# Mutations at the interface between a nanobody and a tetratricopeptide repeat protein

The binder covers a mostly helical surface near the N-terminus of its target, a tetratricopeptide repeat protein from an Acidobacteriota bacterium. This surface combines aromatic and aliphatic side chains with charged and polar ones. All structures and binding outcomes here are model predictions, and none comes from an experiment.

Target sequence: MSSRIETLRSFLEASPDDCFVRYGLAQEHVKAGADEAAIEEFQRILAIDPTYQAAYYHAGRAHQRLGQNSAAGDVFERGIEMSVTNGDPHARSELEAALAELPSSN

Starting nanobody (VHH): QVQLVEYGGGSVQAGGYLRLSCVASGSISSIYIMGWYRQAPGKERELVASITRRGTTLYADSVKGRFTISRDNAKNTVYLQMNSLKPEDTAVYYCAAFDIGPDGIDYWGQGTQVTVSS

In silico complex, binder last:
Amino acid sequence: MSSRIETLRSFLEASPDDCFVRYGLAQEHVKAGADEAAIEEFQRILAIDPTYQAAYYHAGRAHQRLGQNSAAGDVFERGIEMSVTNGDPHARSELEAALAELPSSN
Amino acid sequence: QVQLVEYGGGSVQAGGYLRLSCVASGSISSIYIMGWYRQAPGKERELVASITRRGTTLYADSVKGRFTISRDNAKNTVYLQMNSLKPEDTAVYYCAAFDIGPDGIDYWGQGTQVTVSS
């Protein structure tokens, strides 16, 4: 029932910098529609490990669901830059498509 | 799909020991967290111990100092060494594996009975 979220939070108490666990918690927030909380966790991941490629896409989508198109665009662009550093053409393509969906006013 | 199979349950006297193992098979590349939960009759399932692929461990307060979780990533196996067993430890013990990605689901074994008599 709630054992997954409680277990993830307990692991973060023991190892606050485990970005895999934190990513799991962020995704539980997304599933619950708690996009502000999800973004906080994704931002923490990227502060710990800026090369955590998946966080850019999912943070940007959470911003987009909140109507925060400028913030979404900014994080998608950062993710595209990181995808070159990581050598990740799939991530690059995914982020470019997401960026292209945003309104052009920003 | 992931399958989990538990081994090592049984009956022992209080003060005794048991070692459980859980072997994971199938599409296991995304499994970061594995652990043991238990459920006594009429109670909710509760965490006993859990471990990440990197080796970080969690324990319920009721088992700290008595139980040790460990993991062999090459064999996709998690172990629970249970020492100084008490009648309160009597339960069905379930292995669990958590896929923590956006489309991840939780996998559970069928459970193994542990009975501790006074």

Residues are numbered sequentially along each chain, not by an antibody scheme. Initially, the binder's CDR1 and CDR2 loops meet target Phe11 and the region around Asp18, while CDR3 reaches from target Arg4 to His58. Each step mutates the best design so far, called the template, and mutations are carried forward only where stated.

## Step 1. Ile100Phe and Asp106Ala

Ile100Phe with Asp106Ala is predicted to weaken binding greatly. In the template, binder Ile100 rests against target Phe20 and Gly24, and binder Asp106 forms a salt bridge with target Arg4. The variant cannot be placed reliably, and the added bulk, the lost charge or both could be responsible.

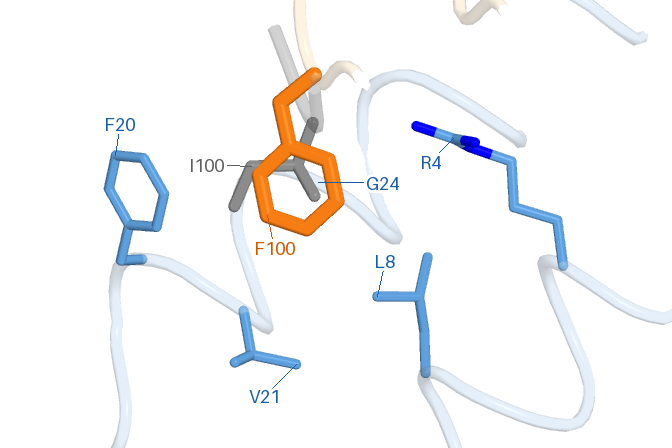
Ile100Phe, with the old side chain gray, the new one orange, and target Arg4, Leu8, Phe20, Val21 and Gly24 blue. In every panel, a dashed line is a polar contact in that particular model; some don't hold up in repeat predictions, and the text doesn't count them.

## Step 2. Tyr32Arg and Ile100Met

With Tyr32Arg and Ile100Met, predicted binding is much weaker. Tyr32 in CDR1 hydrogen-bonds to target Asp18 and lies against Asp18, Phe20 and Val21. Two flexible side chains may fit around target Phe20 less well, but the variant's pose is uncertain and the two effects are not separated.

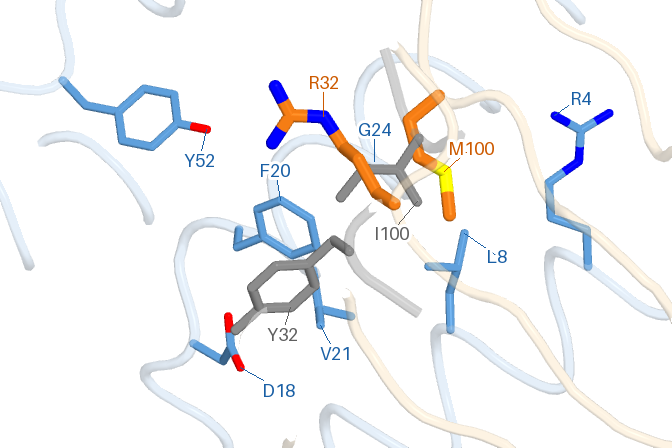
Tyr32Arg and Ile100Met near target Asp18, Phe20, Val21 and Gly24.

## Step 3. Tyr32Phe

Tyr32Phe alone brings a large predicted loss, leaving no dependable model of the complex. Phenylalanine keeps the ring but lacks the hydroxyl, which suggests that the hydrogen bond to target Asp18 is an important anchor.

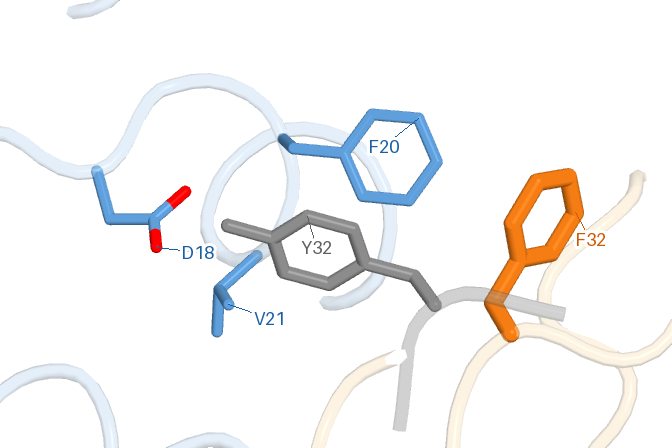
Tyr32Phe beside target Asp18, Phe20 and Val21.

## Step 4. Leu58Phe and Asp99Gly

The variant carrying Leu58Phe and Asp99Gly is far less likely to bind, by the model. Leu58 in CDR2 contacts target Ser10 and Phe11, while Asp99 in CDR3 makes a backbone hydrogen bond with target Arg4. The ring might crowd the helix, or glycine might loosen the loop; no reliable pose emerges to distinguish these possibilities.

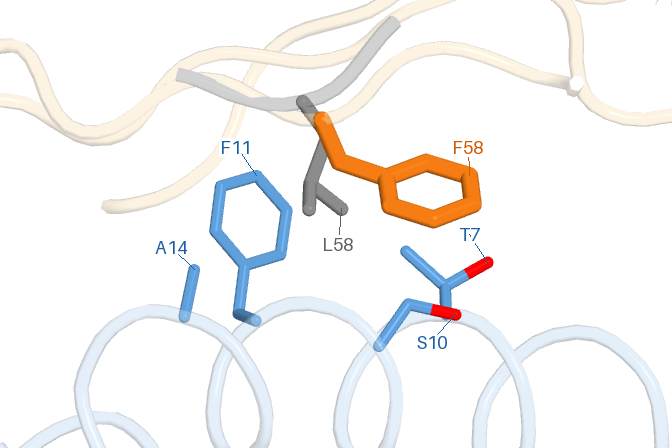
Leu58Phe with target Thr7, Ser10, Phe11 and Ala14.

## Step 5. Ser50Lys

Ser50Lys is predicted to weaken binding. The CDR2 serine sits against target Phe11, and lysine keeps that contact while also reaching target Thr7. Elsewhere, binder Arg54 loses its salt bridge to target Asp18, although the two still touch. A long, charged side chain is plausibly a poor neighbor for the nonpolar ring of Phe11.

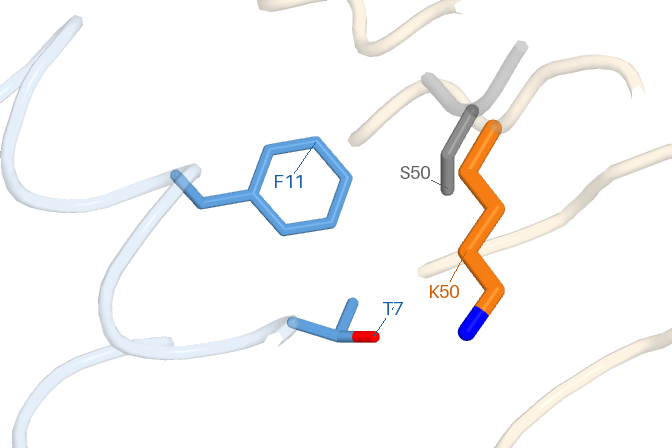
Ser50Lys next to target Thr7 and Phe11.

## Step 6. Ser50Phe and Leu58Phe

Combining Ser50Phe and Leu58Phe makes predicted binding much weaker. Both original residues border target Phe11, as do binder Ile33, Thr52 and Thr56. Two new rings may overfill this site, although the variant's placement is too uncertain to show it.

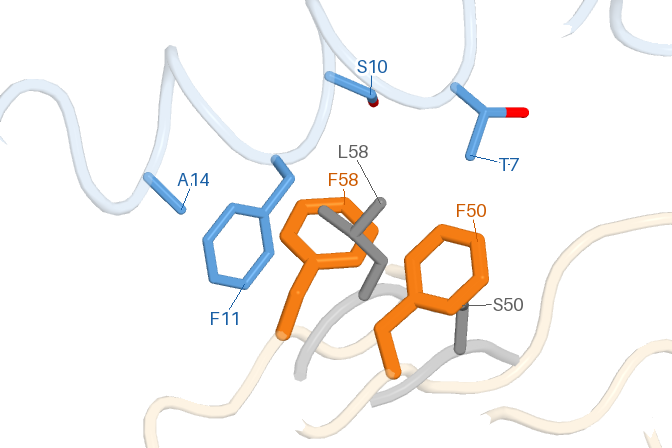
Ser50Phe and Leu58Phe with target Thr7, Ser10, Phe11 and Ala14.

## Step 7. Tyr32Phe and Asp106Pro

Tyr32Phe with Asp106Pro gives a large predicted loss and no well-defined complex. The pair removes the hydroxyl that bonds to target Asp18 and the carboxylate that pairs with target Arg4. Because Tyr32Phe is already very damaging alone, the contribution of proline is unknown.

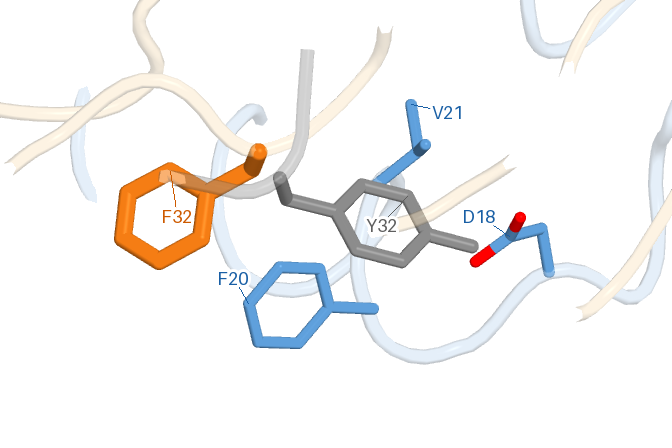
Tyr32Phe and target Asp18, Phe20 and Val21.

## Step 8. Phe98Leu

Phe98Leu is predicted to strengthen binding, and this variant becomes the template. The CDR3 phenylalanine lies against target Thr7, whereas leucine only grazes target Arg4. The salt bridge between binder Arg54 and target Asp18 also disappears, so it seems dispensable. These contacts do not explain the gain.

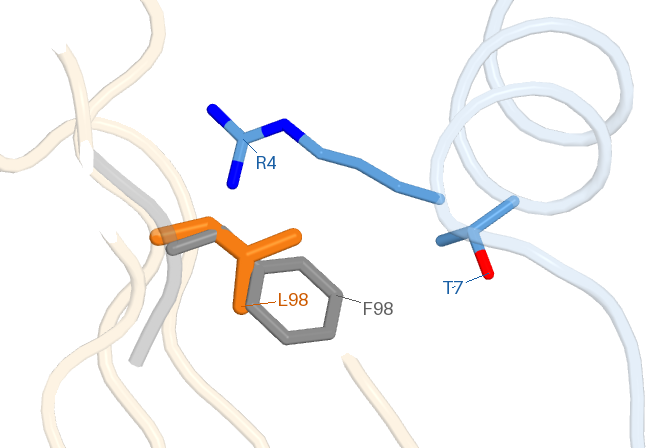
Phe98Leu near target Arg4 and Thr7.

## Step 9. Pro102Thr

After Pro102Thr, predicted binding is far weaker. The CDR3 proline fits against target Tyr23, Gln27 and His58, but threonine only brushes the first two. Binder Gly104 also loses a backbone hydrogen bond to target Lys31, suggesting that the rigid proline helps shape the loop.

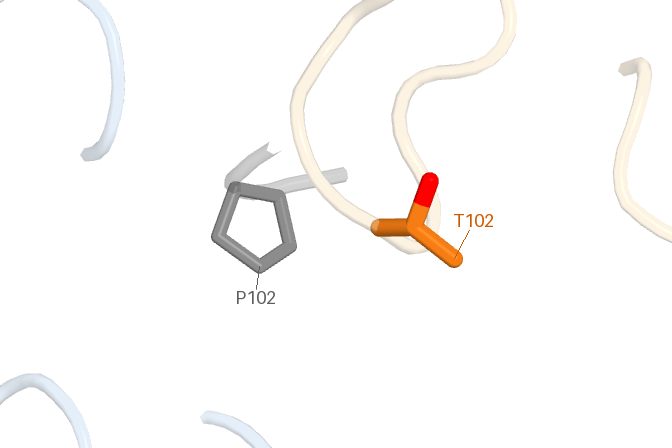
Pro102Thr, with the old binder laid onto the new pose and no target residue close enough to draw.

## Step 10. Ile33Leu

Ile33Leu makes the nanobody much less likely to bind, by the model. Ile33 in CDR1 contacts target Phe11, and the variant has no trustworthy pose. Since leucine has the same size and similar hydrophobicity, the position of the side-chain branch probably matters.

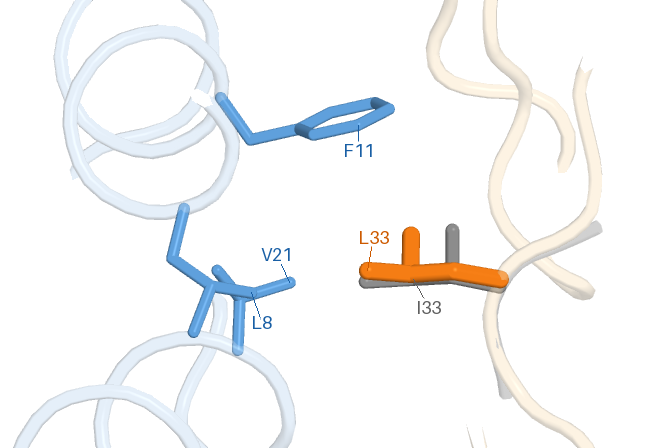
Ile33Leu among target Leu8, Phe11 and Val21.

## Step 11. Ile33Phe

Ile33Phe causes a large predicted loss. An aromatic ring replaces the isoleucine beside target Phe11, and the binder's position again becomes uncertain. Together with step 10, this points to a need for isoleucine's β-branched shape, beyond hydrophobicity alone.

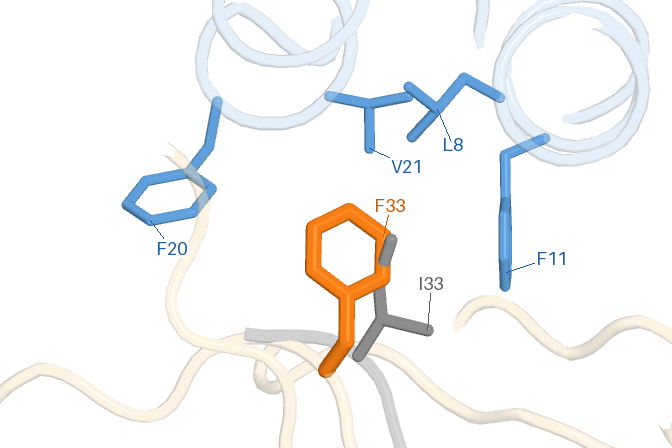
Ile33Phe with target Leu8, Phe11, Phe20 and Val21.

## Step 12. Ile51Leu and Ile100Val

Ile51Leu and Ile100Val leave predicted binding essentially unchanged, and neither is kept. Either residue at CDR2 position 51 makes only marginal contact with target Phe11. The shorter Val100 stays against target Gly24 but gives up Phe20, so that second contact appears nonessential.

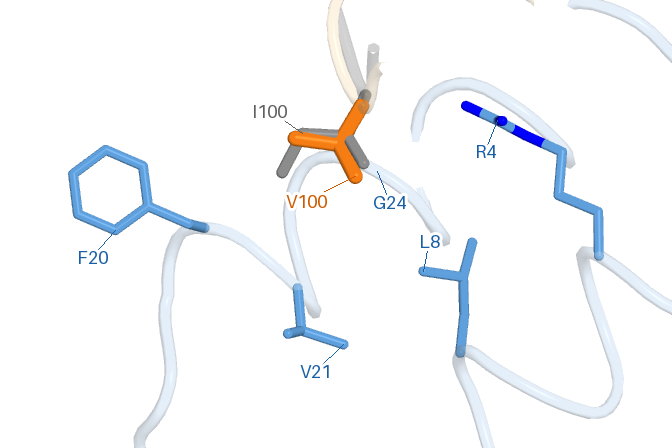
Ile100Val near target Arg4, Leu8, Phe20, Val21 and Gly24.

## Step 13. Leu58Lys

Leu58Lys is predicted to weaken binding sharply. Leucine covers target Ser10 and Phe11, while the lysine variant cannot be positioned with confidence. As at binder position 50, a charge may be poorly tolerated beside the target's ring.

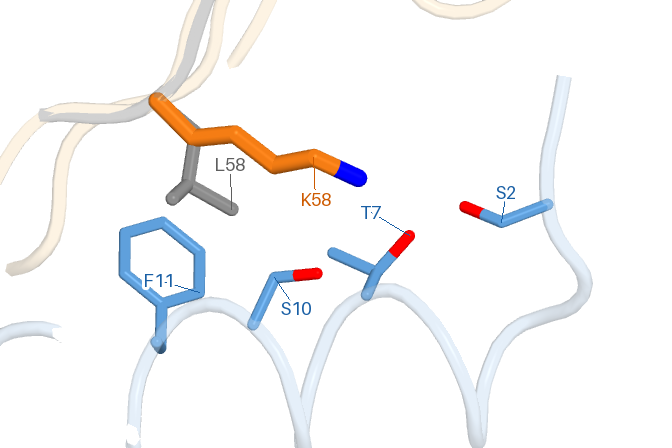
Leu58Lys, laid onto the earlier design's pose, with target Ser2, Thr7, Ser10 and Phe11.

## Step 14. Arg54Ile

With Arg54Ile, predicted binding is about the same, so the template stands. In this template, Arg54 of CDR2 leans on target Phe20, whereas isoleucine scarcely reaches target Asp18. The arginine therefore seems to contribute little, consistent with step 8.

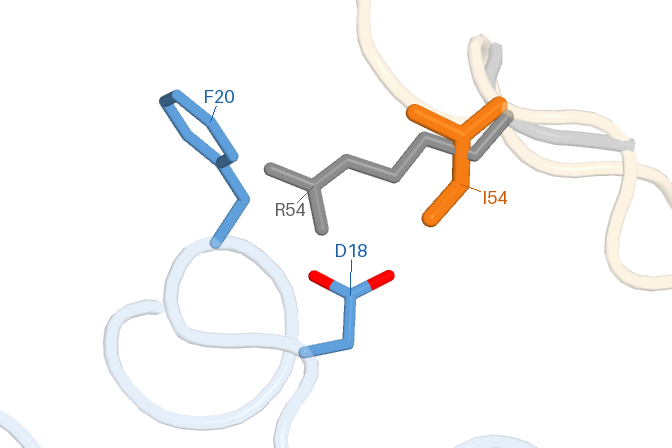
Arg54Ile beside target Asp18 and Phe20.

## Step 15. Asp106Leu

Asp106Leu produces a large predicted loss, with no reliable bound arrangement. Leucine resembles aspartate in shape but cannot form the salt bridge from CDR3 to target Arg4. This single mutation supports a need for the negative charge, which is also removed in steps 1 and 7.

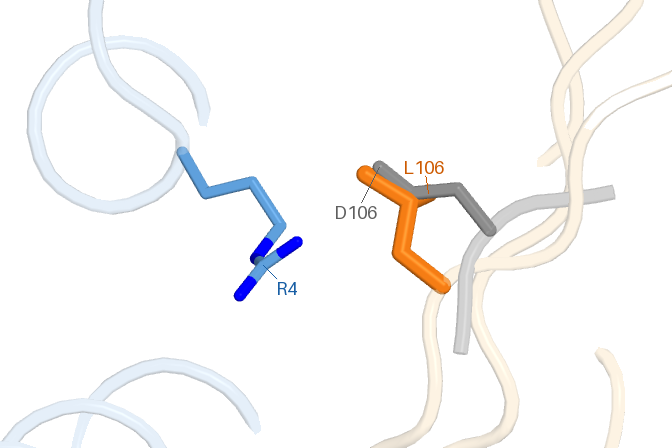
Asp106Leu and target Arg4.

## Step 16. Ile100Leu and Ile105Arg

With Ile100Leu and Ile105Arg, predicted binding is stronger, and both CDR3 mutations enter the template. Leu100 keeps the contact with target Gly24 and loses that with Phe20. Arg105, like the isoleucine before it, only skims target Arg4. The contacts offer no clear reason for the gain, and neither mutation can be credited alone.

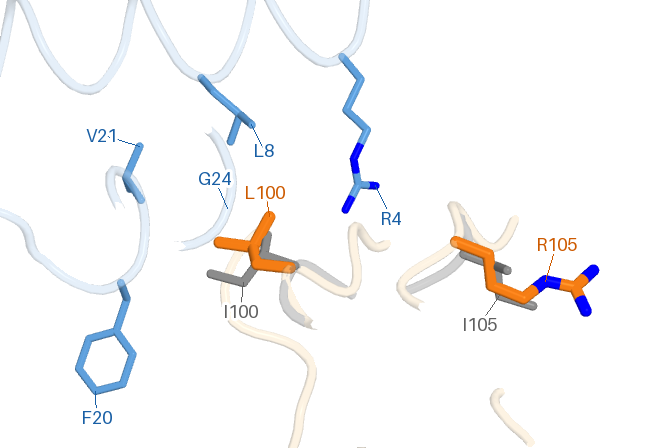
Ile100Leu and Ile105Arg with target Arg4, Leu8, Phe20, Val21 and Gly24.

## The resulting design and the target's preferences

The best design overall carries Phe98Leu, Ile100Leu and Ile105Arg. Its predicted binding is much stronger than that of the starting nanobody, and its interface is modelled with confidence.

Final nanobody: QVQLVEYGGGSVQAGGYLRLSCVASGSISSIYIMGWYRQAPGKERELVASITRRGTTLYADSVKGRFTISRDNAKNTVYLQMNSLKPEDTAVYYCAALDLGPDGRDYWGQGTQVTVSS

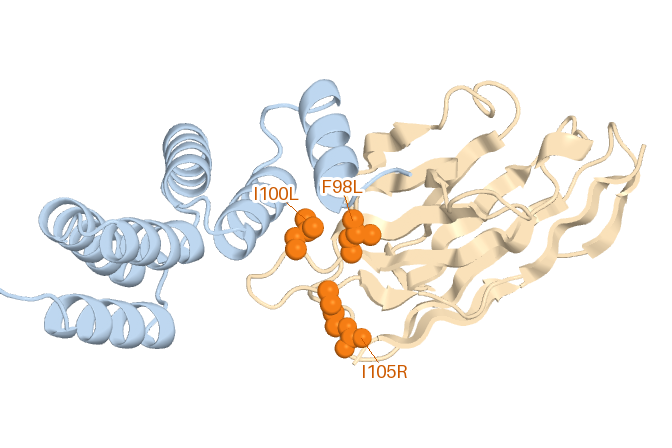
The final complex, with the target pale blue, the binder pale orange and the side chains from Phe98Leu, Ile100Leu and Ile105Arg as orange spheres.

The predictions favor a binder that surrounds target Phe11 with small or aliphatic, uncharged side chains: Ile33, Ser50, Thr52, Thr56 and Leu58, although the threonines are untested. They also favor tyrosine at binder position 32, offering a hydroxyl to target Asp18 and a ring to Phe20 and Val21. In CDR3, they favor an acidic residue at 106 opposite target Arg4 and proline at 102 against target Gln27 and His58. Backbone hydrogen bonds link binder Asp99 and Gly104 to target Arg4 and Lys31, respectively.

There is more latitude at binder positions 51 and 54, and at 100, where isoleucine, valine and leucine all fit against target Gly24. Leucine is preferred to phenylalanine at 98, and Leu100 with Arg105 is favored as a pair. The predictions argue against lysines or extra aromatic rings around target Phe11, and against giving up the binder's Ile33 branching, Tyr32 hydroxyl, Pro102 ring or Asp106 charge.